Substitutions in a nanobody modelled against Cmr5

The target was the bacterial CRISPR type III-B/RAMP module-associated protein Cmr5.

Target sequence: MQTQDQKRAKDAYDKVKELSPDRQSKFKTLALKFPSMVLQCGVLQGLAFQQKENKGIFSELDDWLCNKSDLAWGGIQRKNIVDRLCDKKMDISRYRLITREAVAYGTWLKRAAEVLLREVRTEN

Starting nanobody (VHH), numbered sequentially along the chain: EVQLVESGGGLVQAGGSLRLSCAASGSILSDDIIGWYRQAPGKQRVVVASIIIGGLTYYSNSVKGRFTISRDNAKNTVYLQMNSLKPEDTAVYYCWLLRQGSGDYWGQGTQVTVSS

Every structure and binding outcome here was a computational prediction, and none came from an assay.

1. The predicted consequence of Y58G was much weaker binding than for the starting nanobody, the first parent. In the binder's CDR2, Y58 had rested against target Y13 and K17. The glycine variant could not be placed on the target with confidence, probably because it had no side chain to engage either residue. The parent was kept.

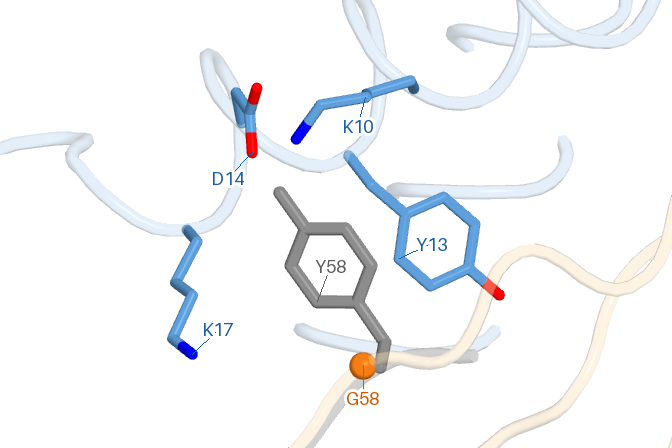
Y58G overlaid on the parent's pose, with the old side chain in gray, the new residue in orange and target K10, Y13, D14 and K17 in blue. In every panel, a dashed line is a polar contact in that particular model; a bond that most other predictions lack is treated as absent in the text.

2. Once the binder acquired I53R, the complex was expected to be far less stable. I53, also in CDR2, had touched target D5, Q6 and W108. An arginine might in principle pair with D5, but no reliable binding mode emerged. Its long, charged side chain may have been a poor replacement for a compact hydrophobic one beside the tryptophan.

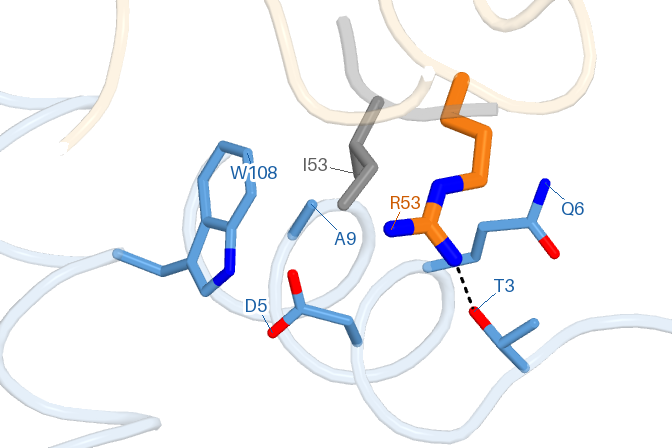
I53R shown with target D5, Q6, A9 and W108.

3. Following I52K, the nanobody was predicted to bind much more weakly than the parent. This CDR2 isoleucine had lain against the aromatic rings of target Y13 and W108. The variant's position was uncertain, but a likely cost was burying a charged amine, which gives up favorable contact with water, in largely nonpolar surroundings.

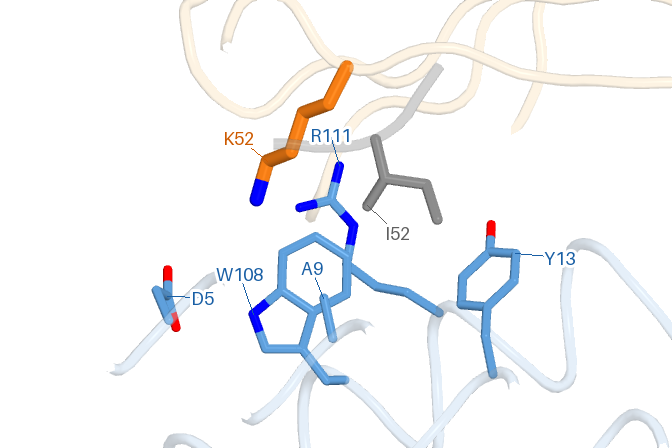
I52K overlaid on the parent's pose, near target A9, Y13, W108 and R111.

4. L98F, in CDR3, resulted in greatly weakened binding in the prediction. The leucine had leaned on target E114, and with phenylalanine there was no dependable complex to inspect. Both side chains are hydrophobic, so the trouble may have been the size and rigidity of the ring.

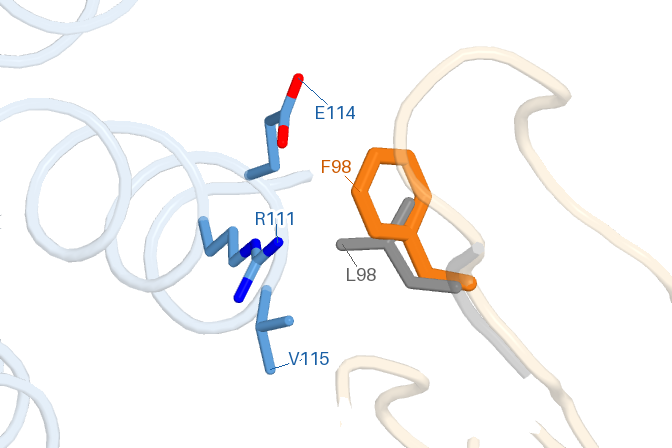
L98F beside target R111, E114 and V115.

5. With Y58T in the binder, the modelled complex was far less stable than the parent's, and its geometry was left unsettled. Threonine kept a hydroxyl, but on a short, neutral, branched side chain. It presumably could not reproduce the tyrosine's contact with target Y13 and K17, and offered nothing in compensation.

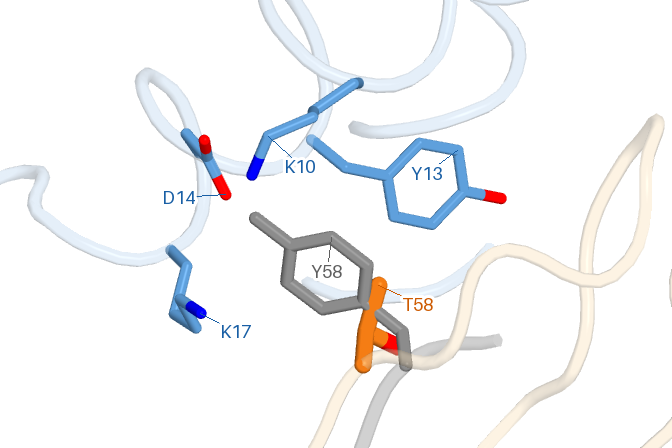
Y58T with target K10, Y13, D14 and K17.

6. After I33R, computed binding was much weaker. I33, in the binder's CDR1, had sat against target R111 and V115. No trustworthy arrangement was found for the variant. Arginine would have brought extra length and a positive charge up to another arginine and a nonpolar valine, which plausibly accounted for the loss.

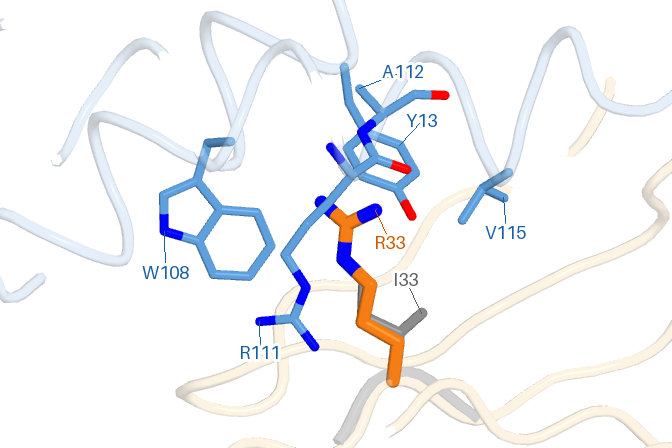
I33R overlaid on the parent's pose, among target W108, R111, A112 and V115.

7. The predicted effect of D31Y was a large loss of binding. D31 in CDR1 had made a backbone hydrogen bond to target R111, whereas the tyrosine variant had no well-defined placement. A backbone bond can often survive a change of side chain, so that contact alone did not explain the result.

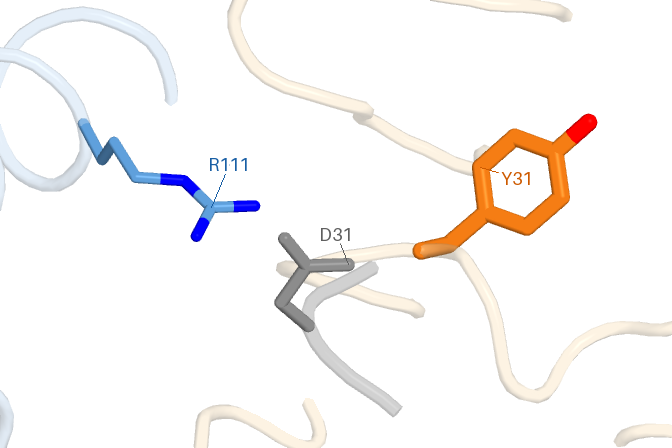
D31Y overlaid on the parent's pose, next to target R111.

8. When the binder took on I33D, the complex was expected to be much less stable. The nearby target R111 could have offered aspartate a partner, yet no convincing complex formed in the model. The isoleucine had probably supplied nonpolar contact to target V115 and the hydrocarbon stretch of R111, which a short carboxylate could not replace. The starting nanobody remained the parent.

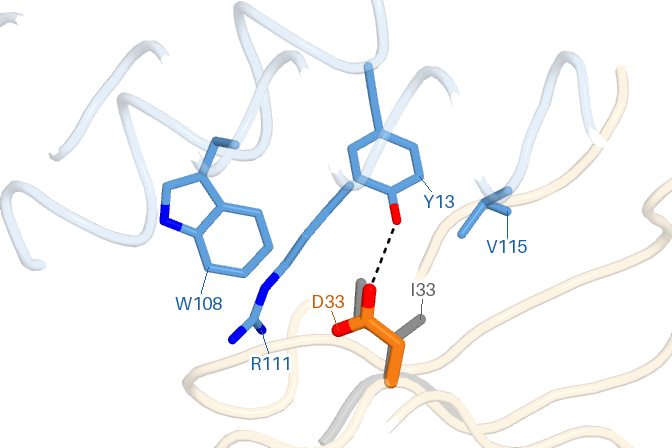
I33D shown with target Y13, W108, R111 and V115.

9. Following Y58D, the nanobody was predicted to bind more strongly. Like the tyrosine, D58 lay against target Y13 and K17, and it added a salt bridge to K17. That charge pair was the likely reason aspartate helped where glycine and threonine had not: the ring was apparently dispensable if another interaction made up for it. This design became the parent, and Y58D was carried forward.

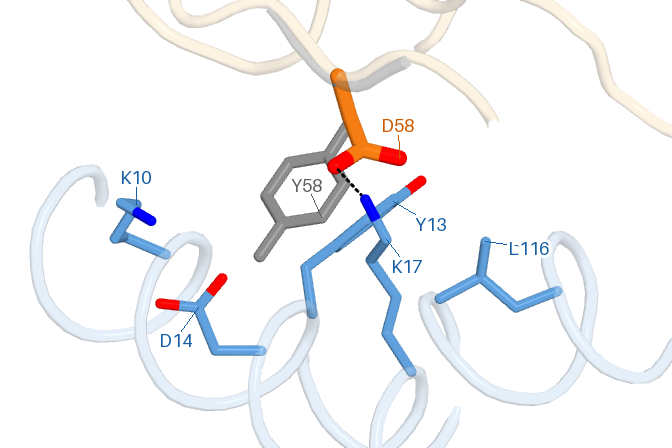
Y58D with target K10, Y13, D14, K17 and L116.

10. Adding I33V to the new parent sharply weakened predicted binding. In that parent, binder I33 touched target W108 as well as R111 and V115. Valine is only one carbon smaller, yet the variant could not be positioned reliably. This suggested that the site depended on a close fit as well as on hydrophobicity.

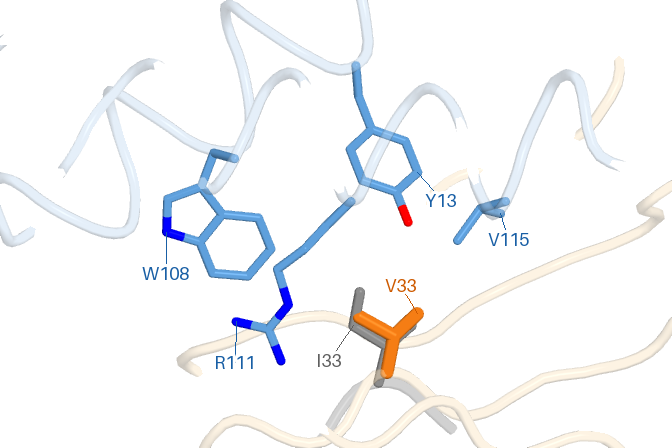
I33V beside target Y13, W108, R111 and V115.

11. Once the binder acquired I53S, the computed complex was less stable. The isoleucine had contacted target D5, Q6 and W108, while serine stayed against W108, hydrogen-bonded to D5 and let go of Q6. Binder L56 also gained contact with target Q6 and lost it with K10. The new hydrogen bond apparently did not repay the lost nonpolar surface, and I53 was retained.

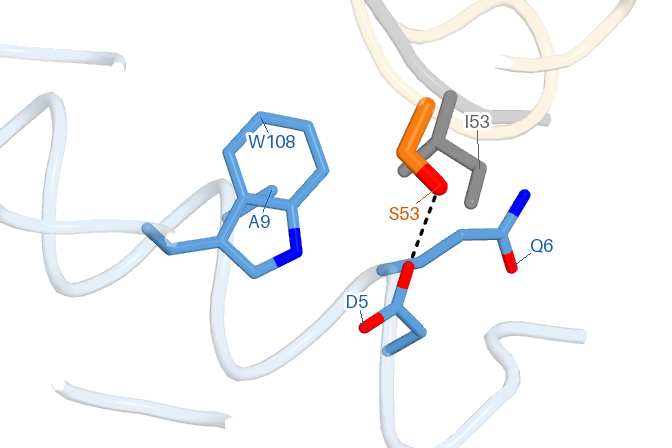
I53S with target D5, Q6, A9 and W108.

12. After L56T, the nanobody was expected to bind far more weakly. In the parent, this CDR2 leucine lay across target A9 and K10. The variant gave no credible binding geometry, perhaps because the shorter, more polar threonine could not cover the alanine's methyl group and the lysine's hydrocarbon stem.

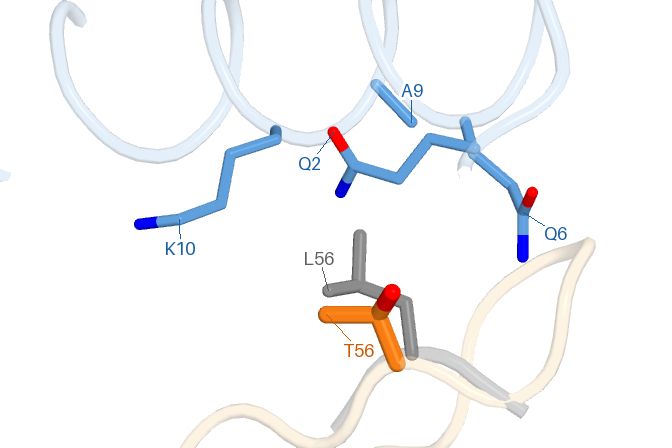
L56T overlaid on the parent's pose, near target Q6, A9 and K10.

13. The consequence of L56A was greatly weakened binding in the model. Where leucine had reached target A9 and K10, alanine made no consistent contact with the target. Binder K64 also came close to target K17, putting like charges together. The lost reach was the simplest explanation, with repulsion a possible further cost.

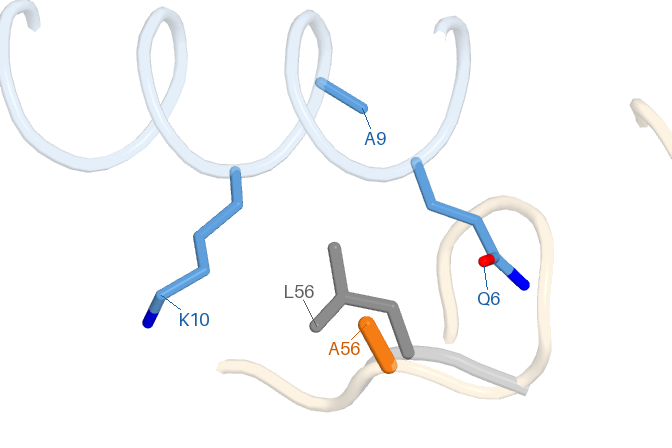
L56A shown with target Q6, A9 and K10.

14. With I33F in the binder, the complex was predicted to be far less stable. An aromatic ring might have suited target W108, but the variant's placement was unreliable. Phenylalanine was probably too bulky or too flat for the space that isoleucine had filled among target W108, R111 and V115.

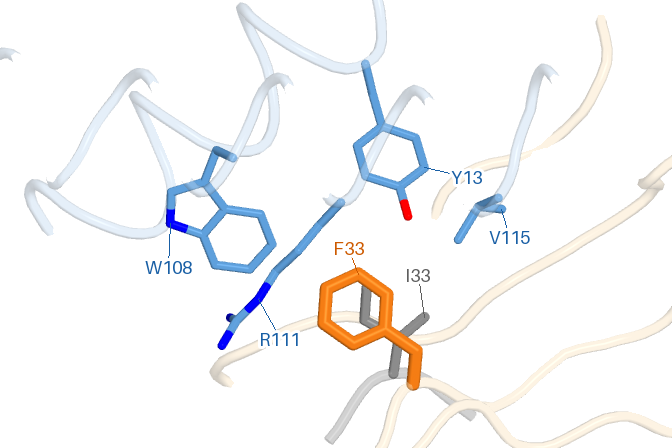
I33F among target Y13, W108, R111 and V115.

15. Following L56R, modelled binding was much weaker, and no clear bound arrangement emerged. Arginine had the length that alanine and threonine lacked, but it would have put a positive charge near target K10. Together, these substitutions suggested that the patch at target A9 and K10 preferred a side chain that was both long enough and nonpolar.

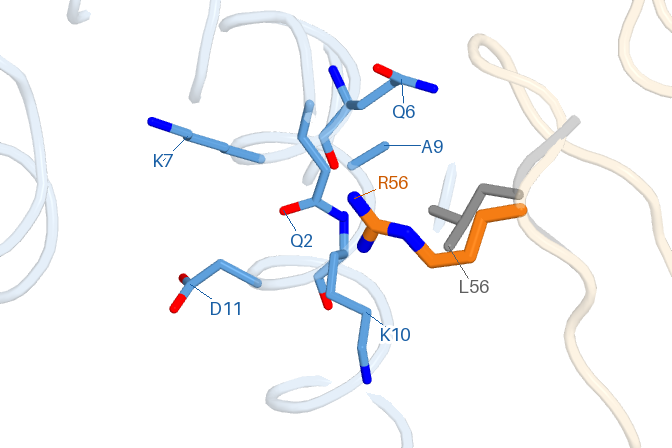
L56R overlaid on the parent's pose, near target Q6, K7, A9, K10 and D11.

16. W96K led to a large drop in predicted binding. W96, at the start of the binder's CDR3, had rested on target V115 in the parent. The lysine variant could not be placed with any certainty. It likely suffered from trading a broad nonpolar ring for a flexible cation, close to both that valine and the positively charged target R118.

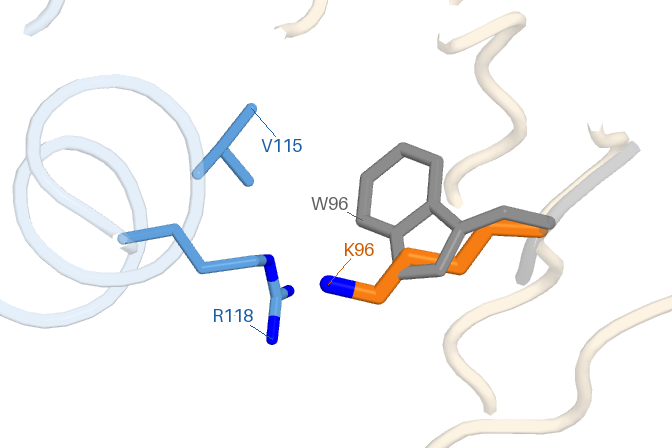
W96K overlaid on the parent's pose, beside target V115 and R118.

17. When the binder took on I33L, the complex was computed to be less stable, though the loss was milder than for the other substitutions at this position. Leucine still touched target W108 and R111 but no longer met V115, while binder framework residue V47 picked up target L116. Since leucine and isoleucine are isomers, the position of the branch seemed to matter. The parent still carried only Y58D.

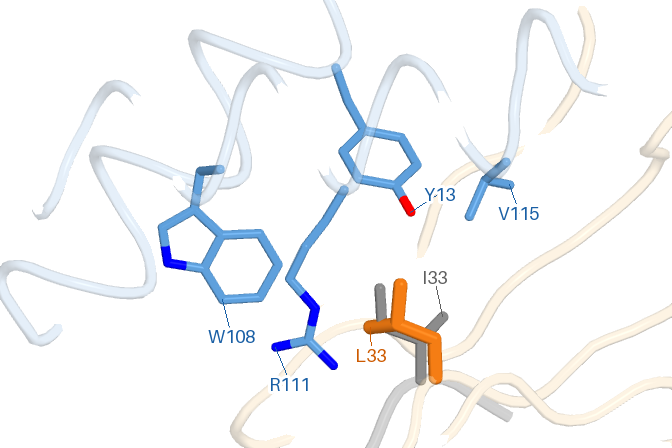
I33L with target Y13, W108, R111 and V115.

18. Following I52W, the nanobody was predicted to bind far more strongly than the parent. Tryptophan kept the isoleucine's contacts with target Y13 and W108 and extended to A112, V115 and L116. Elsewhere, binder L56 gained target Y13, and binder D31 met target W108 while approaching the like-charged D5. The binder's framework gave up some contacts: Y37 lost its hydrogen bond to the backbone of target V115, Q44 left target E119, and V47 left target V115. Fuller coverage of the hydrophobic patch presumably outweighed these costs, which also fitted the poor result with lysine here. I52W was kept.

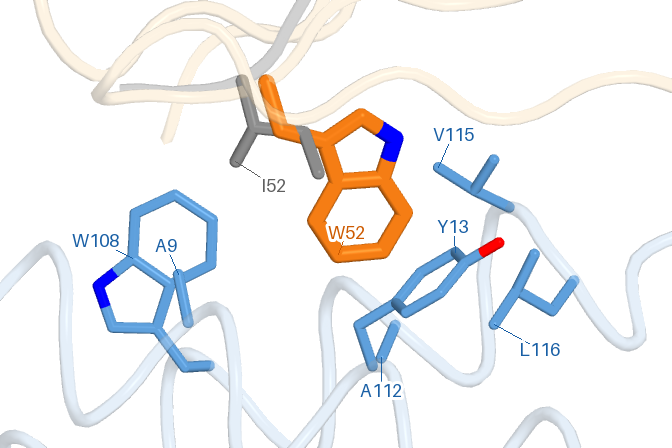
I52W among target Y13, W108, A112, V115 and L116.

The best design overall was I52W/Y58D, with a confidently modelled interface and far better predicted binding than the starting nanobody. Its sequence was: EVQLVESGGGLVQAGGSLRLSCAASGSILSDDIIGWYRQAPGKQRVVVASIWIGGLTDYSNSVKGRFTISRDNAKNTVYLQMNSLKPEDTAVYYCWLLRQGSGDYWGQGTQVTVSS

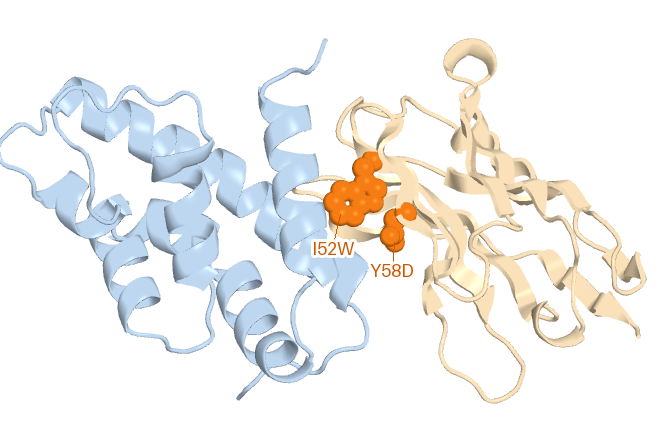
The whole I52W/Y58D complex, with the target in pale blue, the binder in pale orange and the substituted side chains as orange spheres.

On this helical face of Cmr5, the predictions favored broad hydrophobic coverage of target Y13, W108, A112, V115 and L116. Tryptophan at binder position 52 supplied it, and aspartate at position 58 added a salt bridge to target K17 and, in the final complex, a hydrogen bond to Y13. Around them, the preference was for closely fitting nonpolar side chains on the binder: I33 against target W108, R111 and V115, I53 against target D5, Q6 and W108, L56 beside target K10 and Y13, W96 on target V115, and L98 on target E114. Position 33 tolerated none of the replacements tried, even valine or leucine.

Polar contacts completed the modelled interface. Binder D31 and L98 made backbone hydrogen bonds to target R111, and target R118 was held by a hydrogen bond from binder Y37 and a salt bridge from binder D104. Binder Q100 lay against target T107 and R111. Y37, Q100 and D104 were never varied, so their importance remained untested.

The predictions disfavored positive charge at binder positions 33, 52, 53, 56 and 96, smaller or more polar side chains at 33, 53 and 56, glycine or threonine at 58, and the aromatic rings tried at 31, 33 and 98. Added bulk was favored where there was more hydrophobic surface to reach, and added charge where it found a partner while preserving the existing contacts.